# Mutations in a minibinder against a Fusobacterium nitrite/sulfite reductase-like protein

The target was a nitrite/sulfite reductase-like protein from Fusobacterium, or possibly one domain of it.

Target sequence: MGQELNLIAGNYICGKDFIAGTYDIELIKNYGYITIREKKNVSNIKFRKYLGENIGELKDFKNCSIEIEEKVEISGGLEVKLTPSKSTYLYN

Starting binder sequence: NPEHRLSPEEDAALPELMRLARQKAKTNPEALYAYQVLQEGETPGEEKRFRKAVDILLRLKAQ

Folding the sequences together gives this model.
Amino acid sequence: MGQELNLIAGNYICGKDFIAGTYDIELIKNYGYITIREKKNVSNIKFRKYLGENIGELKDFKNCSIEIEEKVEISGGLEVKLTPSKSTYLYN
Amino acid sequence: NPEHRLSPEEDAALPELMRLARQKAKTNPEALYAYQVLQEGETPGEEKRFRKAVDILLRLKAQ
Repeated sequence: MGQELNLIAGNYICGKDFIAGTYDIELIKNYGYITIREKKNVSNIKFRKYLGENIGELKDFKNCSIEIEEKVEISGGLEVKLTPSKSTYLYN
Repeated sequence: NPEHRLSPEEDAALPELMRLARQKAKTNPEALYAYQVLQEGETPGEEKRFRKAVDILLRLKAQ
């Protein structure tokens, strides 16, 4: 179970800056990338996803699992809201 | 894999490359393709596709 929070551009560590969980991620403003990097090798990404305010650009995505000690990077001027997912049964 | 990994400089340039892609996609099919791929993001197993899109935009930027 996670916590609701907003993240501005910056670098965050799961387990230090916010609790581990599965999150729905929503664009608050601007555009950029959210990138999740592996605990053991920060050069390896778990995934990265673009969110942006322009027409046709993705505004949110669901069921983003973020594990303890993983690094979350928010780039550019992007601001996002993380909300604990309620759709944990939506696999595949 | 390491051969498809973005350098720190390329990683930092992604927002700029997205702006270029958005601008050029109006008239350039390669830029449109790269724009779509960069919007989809990157997951394990898709590194080559993402790398190719970045390479397209770097080439277009240099022109």

All structures and effects here were computed rather than measured, each effect coming from a comparison of predicted interfaces.

## 1. Methionine 18 to valine and glutamine 39 to lysine

Changing methionine 18 to valine and glutamine 39 to lysine gave a predicted gain over the starting design. In the binder's first helix, Val18 rested against target Tyr33 and Tyr50, as methionine had. In the second helix, Lys39 kept glutamine's contact with target Glu57 and added a hydrogen bond to the backbone of Gly56. Binder Pro15 also met target Tyr31.

A positive side chain plausibly suited the neighbourhood of Glu57, though neither mutation could be credited alone. This candidate became the running best.

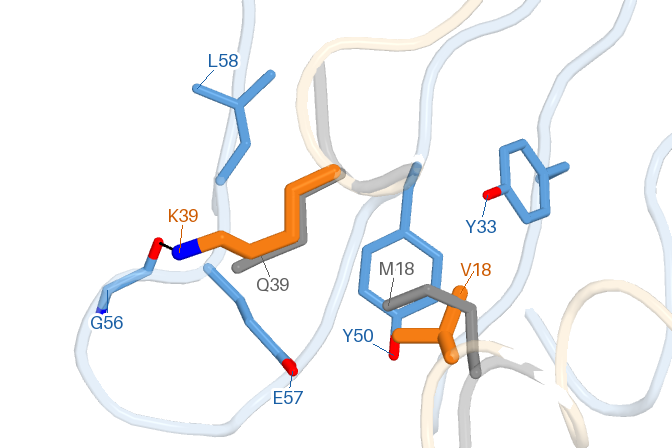
Methionine 18 to valine and glutamine 39 to lysine, with old side chains in gray, new ones in orange, and target Tyr33, Tyr50, Gly56 and Glu57 in blue. Throughout, dashed lines are the polar contacts of just the one model drawn; the text follows the consensus of the predictions, so the two can differ.

## 2. Leucine 14 to tyrosine

With leucine 14 changed to tyrosine, computed binding went down sharply. Leu14, in the first helix, had lain against target Tyr33 and Arg48, whereas the mutant could not be placed reliably on the target. A rigid aromatic ring may have been too bulky for that space. The running best kept its leucine.

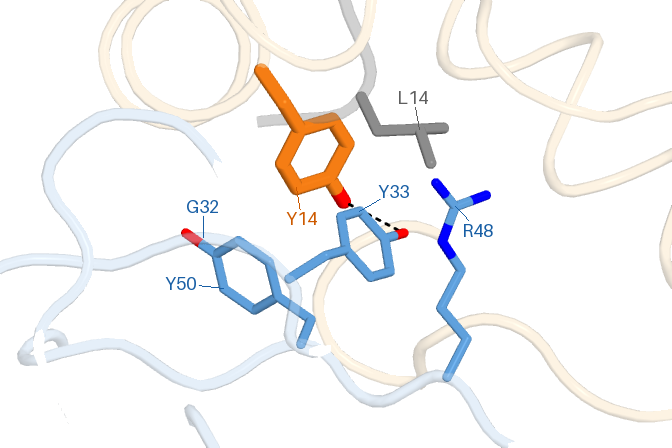
Leucine 14 to tyrosine, beside target Gly32, Tyr33, Arg48 and Tyr50.

## 3. Leucine 6 to phenylalanine and leucine 14 to valine

Pairing leucine 6 to phenylalanine with leucine 14 to valine brought a large predicted loss, and neither was kept. Binder Leu6, in a loop, had only grazed target Arg48, while Leu14 had contacted both Arg48 and Tyr33. No dependable bound arrangement emerged. Valine branches close to the backbone and suits helices less well than leucine, but the added ring at position 6 could also have been responsible.

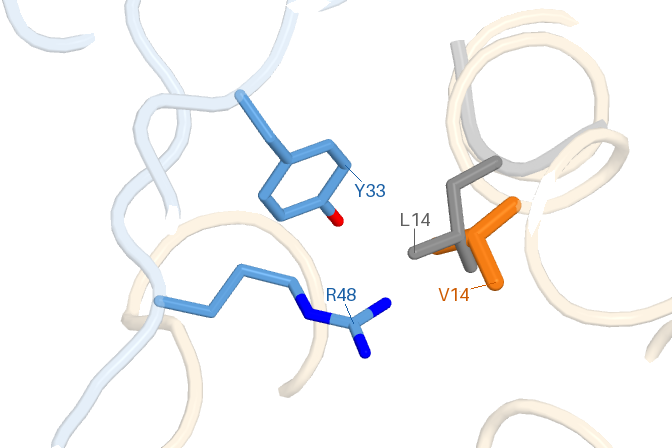
Leucine 14 to valine, with target Tyr33 and Arg48.

## 4. Leucine 38 to lysine and phenylalanine 50 to histidine

The predicted effect of leucine 38 to lysine with phenylalanine 50 to histidine was negative. Position 38, in the second helix, retained its backbone hydrogen bond to target Tyr33 but now put a positive charge near target Arg48. In the third helix, Phe50 had leaned on Tyr33 and Arg48, whereas histidine made no lasting contact.

Binder Leu14 also lost Arg48, binder Arg22 its hydrogen bond to target Tyr50, and binder Lys39 its contact with target Glu57. Repulsion and thinner nonpolar cover were both plausible causes. The running best stood.

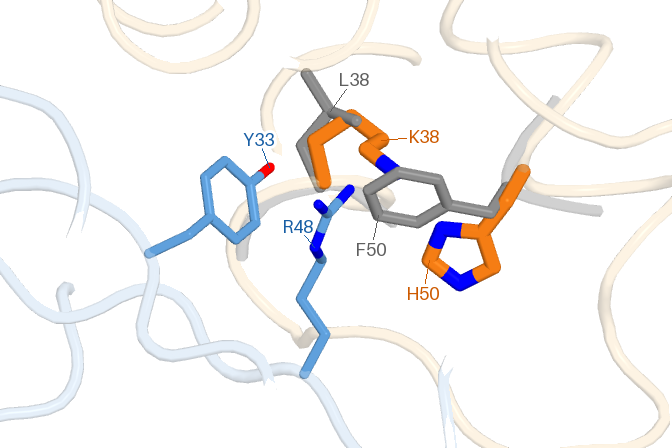
Leucine 38 to lysine and phenylalanine 50 to histidine, around target Tyr33 and Arg48.

## 5. Aspartate 11 to phenylalanine and glutamate 42 to alanine

Mutating aspartate 11 to phenylalanine and glutamate 42 to alanine caused a large predicted loss. Asp11, in the first helix, had formed salt bridges with target Arg37 and Arg48, despite lying near target Glu73. Binder loop residue Glu42 had touched target Ile45 and held Arg48 through packing, a salt bridge and a hydrogen bond between backbones.

The candidate's placement was uncertain, and it was dropped. Removing both acids probably left the arginines short of partners, although the pairing hid which acid mattered.

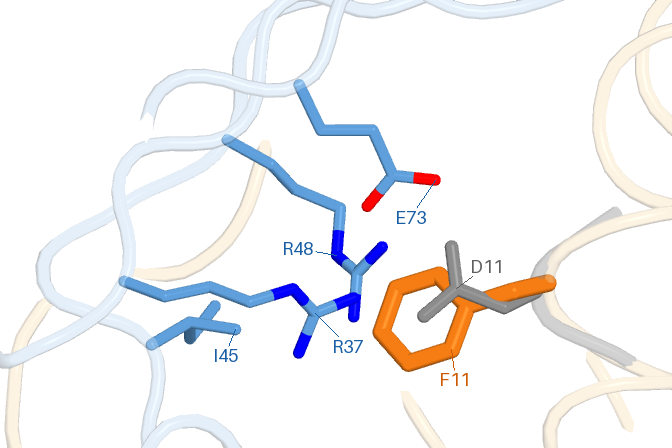
Aspartate 11 to phenylalanine, overlaid on the earlier design's pose, with target Arg37, Ile45, Arg48 and Glu73.

## 6. Leucine 14 to tryptophan and proline 15 to glutamine

Computed binding fell steeply on changing leucine 14 to tryptophan and proline 15 to glutamine. In the first helix, leucine had met target Tyr33 and Arg48, and proline had met Tyr31. The new side chains had no trustworthy position on the target. The result echoed tyrosine at position 14 and suggested crowding, though losing proline may have contributed. Both mutations were discarded.

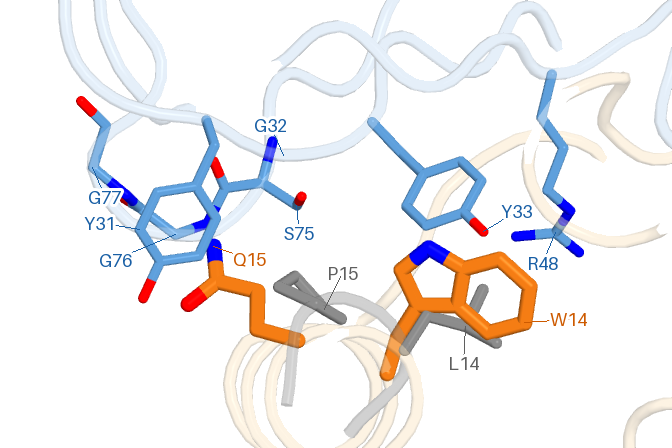
Leucine 14 to tryptophan and proline 15 to glutamine, superimposed on the earlier design's pose, near target Tyr31, Tyr33, Arg48 and Ser75.

## 7. Arginine 19 to glutamine

Arginine 19 to glutamine had a positive predicted effect. From the first helix, arginine had hydrogen-bonded to target Tyr31. Glutamine instead lay against that residue and hydrogen-bonded to target Tyr50, while binder Pro15 reached target Ser75.

The gain came even though binder Arg22 gave up its hydrogen bond to Tyr50 and its salt bridge with target Glu57, and binder Lys39 stopped touching Glu57. A shorter, neutral amide apparently fitted well between the tyrosines. Gln19 joined the running best.

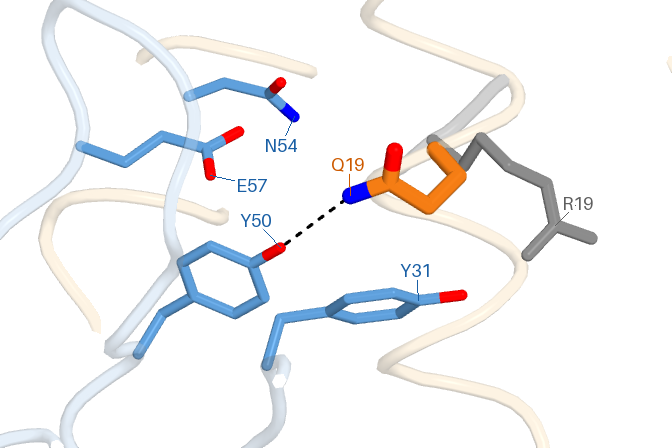
Arginine 19 to glutamine, among target Tyr31, Tyr50, Asn54 and Glu57.

## 8. Leucine 14 to alanine and leucine 57 to alanine

When leucine 14 to alanine was combined with leucine 57 to alanine, computed binding went up. Ala14 still touched target Tyr33 but no longer reached Arg48. Binder position 57, in the third helix, had no stable target contact before or after. Along the first helix, Glu16 gained packing and a hydrogen bond with target Tyr31, and Gln19 gained a hydrogen bond to target Asn54.

A smaller residue at position 14 may have let this helix settle more favorably, but its share was not isolated. Both alanines were carried into the running best.

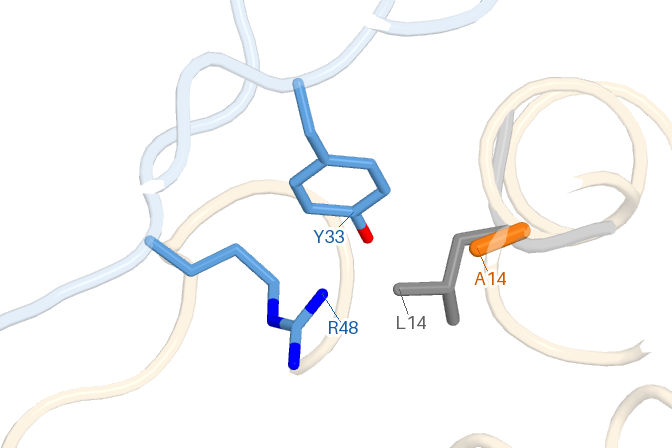
Leucine 14 to alanine, next to target Tyr33 and Arg48.

## 9. Glutamine 19 to tyrosine and arginine 22 to tyrosine

A predicted loss followed glutamine 19 to tyrosine and arginine 22 to tyrosine, both in the first helix. Tyr22 preserved arginine's contact with target Asn54. Tyr19, however, only brushed target Tyr31 and Asn54 and lacked glutamine's hydrogen bonds to Tyr50 and Asn54. Binder Glu16 also let go of Tyr31. The contacts pointed toward disruption around position 19, without clearing Tyr22, and neither mutation was retained.

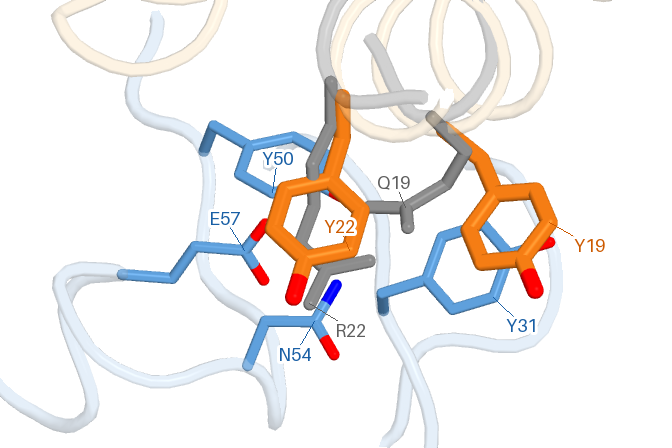
Glutamine 19 to tyrosine and arginine 22 to tyrosine, with target Tyr31, Tyr50, Asn54 and Glu57.

## 10. Alanine 14 to valine and glycine 41 to aspartate

For alanine 14 to valine with glycine 41 to aspartate, the predicted effect was strongly negative. Val14 kept the contact with target Tyr33. Gly41, in a binder loop, had only skimmed the target, whereas aspartate lay against target Lys49 and formed a salt bridge with it. Binder Lys39 gained target Tyr50, but binder Pro15 lost target Ser75 and Gly76, and binder Glu42 lost target Ile45.

A new salt bridge thus did not guarantee a predicted gain. Valine may have displaced the first helix, or the loop may have needed glycine's flexibility. The running best was unchanged.

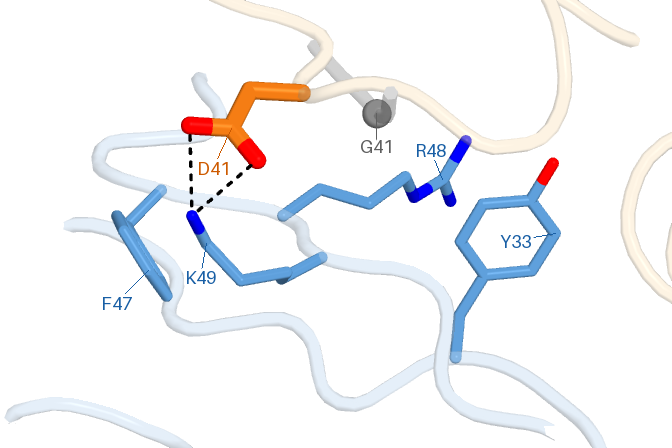
Glycine 41 to aspartate, near target Tyr33, Phe47, Arg48 and Lys49.

## 11. Tyrosine 35 to arginine and lysine 39 to arginine

Tyrosine 35 to arginine and lysine 39 to arginine together sent computed binding far down. In the second helix, Tyr35 had rested on target Glu57 and hydrogen-bonded to it, while Lys39 had bonded to the backbone of target Gly56. Arginines might seem natural near a glutamate, yet no reliable complex was predicted, leaving no new contacts to explain the result. The candidate was set aside.

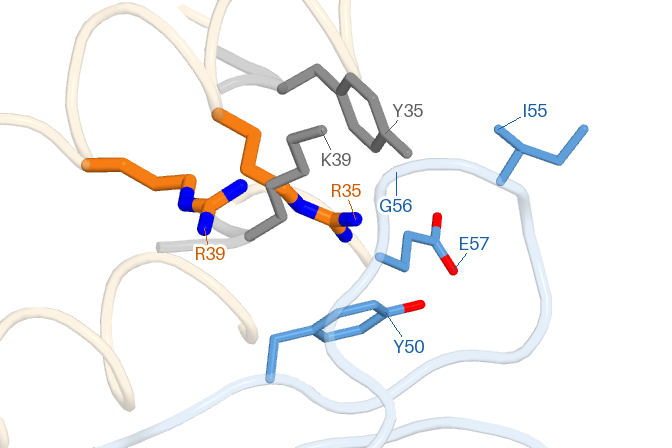
Tyrosine 35 to arginine and lysine 39 to arginine, laid over the earlier design's pose, with target Tyr50, Ile55, Gly56 and Glu57.

## 12. Valine 18 to isoleucine and glutamine 19 to arginine

The candidate carrying valine 18 to isoleucine and glutamine 19 to arginine showed a predicted loss and was not kept. Ile18 touched target Tyr50 but lost valine's contact with Tyr33. Arg19 lay against target Tyr31 and hydrogen-bonded to it, forfeiting the bonds to Tyr50 and Asn54. Binder Lys39 regained target Glu57, while binder Glu42 lost its packing against target Arg48. The result agreed with the earlier preference for glutamine at position 19, so isoleucine's own effect remained unclear.

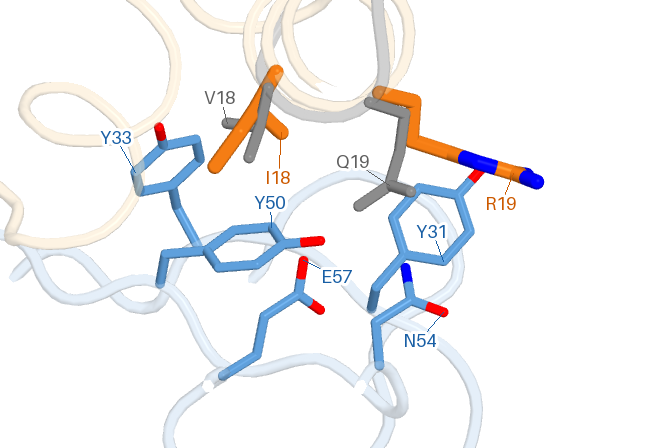
Valine 18 to isoleucine and glutamine 19 to arginine, facing target Tyr31, Tyr33, Tyr50 and Asn54.

## 13. Leucine 38 to tyrosine and glycine 41 to tryptophan

Changing leucine 38 to tyrosine and glycine 41 to tryptophan produced a large predicted loss. Binder Leu38 had made a backbone hydrogen bond to target Tyr33, and Gly41, in the following loop, had sat just within reach of target Tyr33, Arg48 and Lys49. The mutant found no convincing position, perhaps because the rings could not fit so near the target's strands. The running best remained in place.

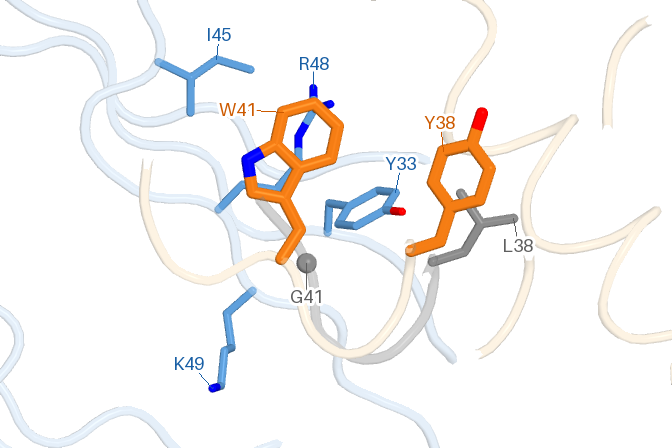
Leucine 38 to tyrosine and glycine 41 to tryptophan, beside target Tyr33, Ile45, Arg48 and Lys49.

## 14. Tyrosine 35 to leucine

On its own, tyrosine 35 to leucine lowered computed binding. Tyrosine had offered target Glu57 both packing and a hydrogen bond, whereas leucine, shorter and without a hydroxyl, made no persistent contact.

Nearby, binder Arg22 traded target Asn54 for a salt bridge with Glu57, and binder Gln19 lost its bond to Asn54. Binder Lys39 left the backbone of target Gly56 to lie against Tyr50 and Glu57. These replacements apparently did not compensate, and Tyr35 stayed.

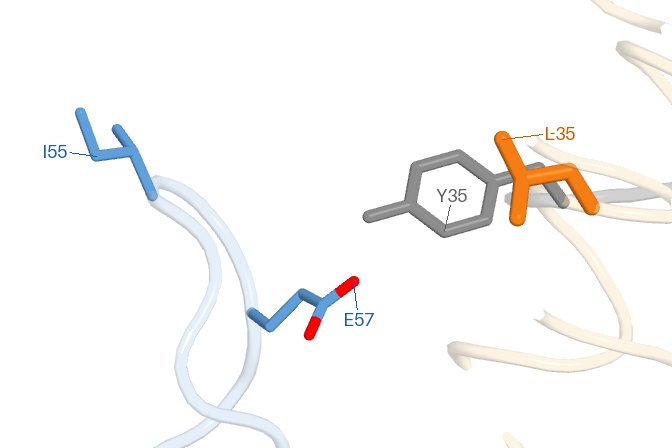
Tyrosine 35 to leucine, with target Ile55 and Glu57.

## 15. Arginine 5 to tyrosine and glutamate 42 to leucine

Two loop mutations, arginine 5 to tyrosine and glutamate 42 to leucine, had a negative predicted effect. Tyr5 still touched target Ser43 but lacked arginine's hydrogen bond to it. Leu42 preserved the packing against target Ile45 and Arg48 and the backbone hydrogen bond, but not the salt bridge with Arg48. Each mutation removed a polar interaction, so either could have contributed. Neither went forward.

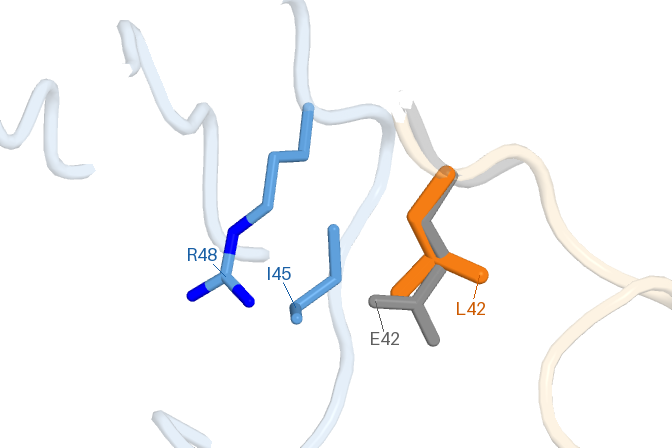
Glutamate 42 to leucine, against target Ile45 and Arg48.

## 16. Aspartate 11 to tryptophan and glutamate 16 to valine

Computed binding dropped heavily with aspartate 11 to tryptophan and glutamate 16 to valine, both in the first helix. Trp11 lay against target Tyr33 and Arg48 in place of the salt bridges to Arg37 and Arg48. Val16 scarcely reached target Tyr31, which glutamate had both touched and hydrogen-bonded, and binder Arg5 lost its packing against target Ser43. Added nonpolar surface seemed a poor substitute for these polar partners, and the running best held.

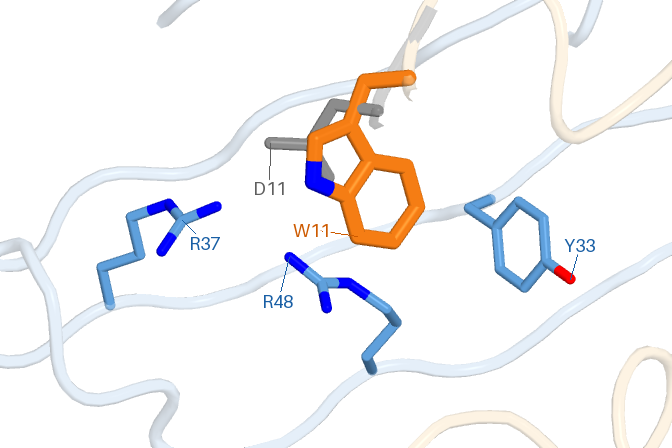
Aspartate 11 to tryptophan, near target Tyr33, Arg37 and Arg48.

## 17. Glutamate 42 to alanine

Glutamate 42 to alanine left computed binding essentially unchanged. Alanine lost the salt bridge with target Arg48 and the contact with target Ile45, but it still touched Arg48 and kept the hydrogen bond between their backbones. Binder Glu47 took up contact with Ile45.

This salt bridge therefore appeared dispensable. By inference, the loss in candidate 5 came mainly from replacing Asp11, and that in candidate 15 from replacing Arg5 or from leucine itself. The running best retained Glu42.

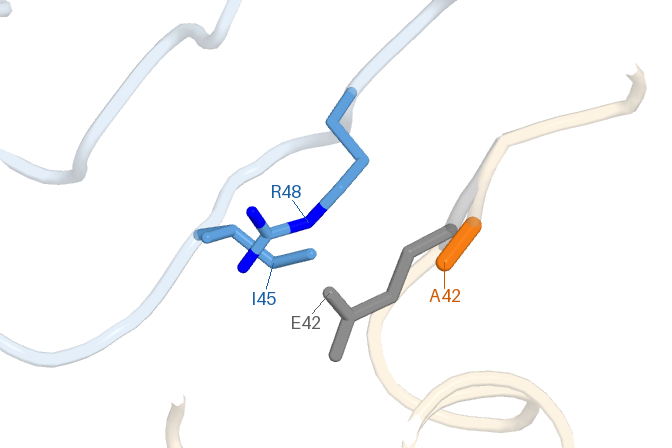
Glutamate 42 to alanine, with target Ile45 and Arg48.

## 18. Glutamine 19 to tryptophan

Glutamine 19 to tryptophan resulted in a predicted loss and was not adopted. Glutamine had rested on target Tyr31 and hydrogen-bonded to Tyr50 and Asn54, whereas tryptophan held no consistent contact. Binder Glu16 again lost its hold on Tyr31, as in the candidate containing Tyr19. A large ring apparently could not stand in for the amide and also unsettled a neighbour.

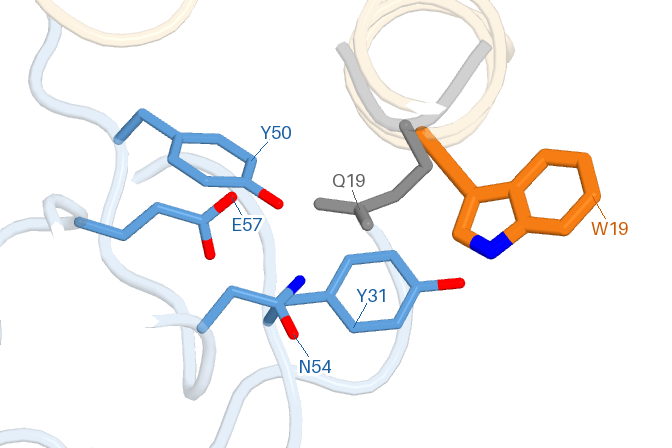
Glutamine 19 to tryptophan, among target Tyr31, Tyr50, Asn54 and Glu57.

## The overall best design

Candidate 8 ranked highest, with a large predicted gain over the start and a confidently modelled interface. It carried leucine 14 to alanine, methionine 18 to valine, arginine 19 to glutamine, glutamine 39 to lysine and leucine 57 to alanine.

Final binder sequence: NPEHRLSPEEDAAAPELVQLARQKAKTNPEALYAYQVLKEGETPGEEKRFRKAVDIALRLKAQ

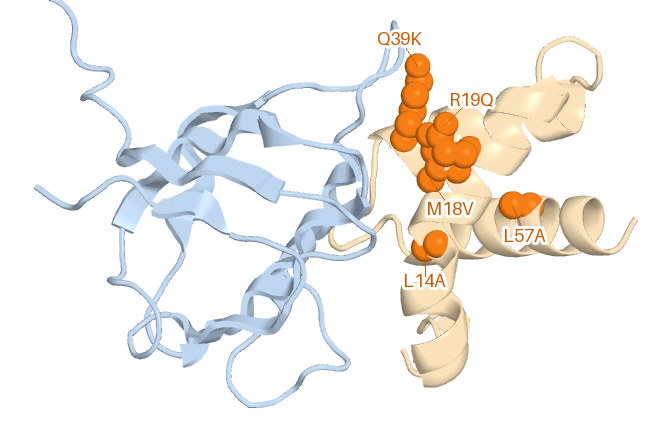
The whole final complex, with the target in pale blue, the binder in pale orange and side chains that differ from the start as orange spheres.

## What the predictions favored for this target

Against target Tyr31, Tyr33 and Tyr50, the predictions favored compact nonpolar residues on the binder's first helix: Ala14, Pro15 and Val18. Polar partners flanked them, with Asp11 pairing with target Arg37 and Arg48, Glu16 bonding to Tyr31, and Gln19 linking Tyr50 and Asn54. Single mutations directly supported the amide at position 19, while the other preferences rested largely on paired changes.

On the second helix, they favored Tyr35 against target Glu57 and, less certainly, Lys39 at the backbone of target Gly56. Binder Phe50 covered target Tyr33 and Arg48, and binder Arg5 bonded to target Ser43. Binder positions 38 and 42 supplied backbone hydrogen bonds, and the charge at 42 was optional.

The predictions argued against aromatic rings at binder positions 14 and 19 and against replacing Tyr35. Paired mutations also cautioned against losing the acid at 11, valine at 14, a positive charge at 38, and replacing Gly41.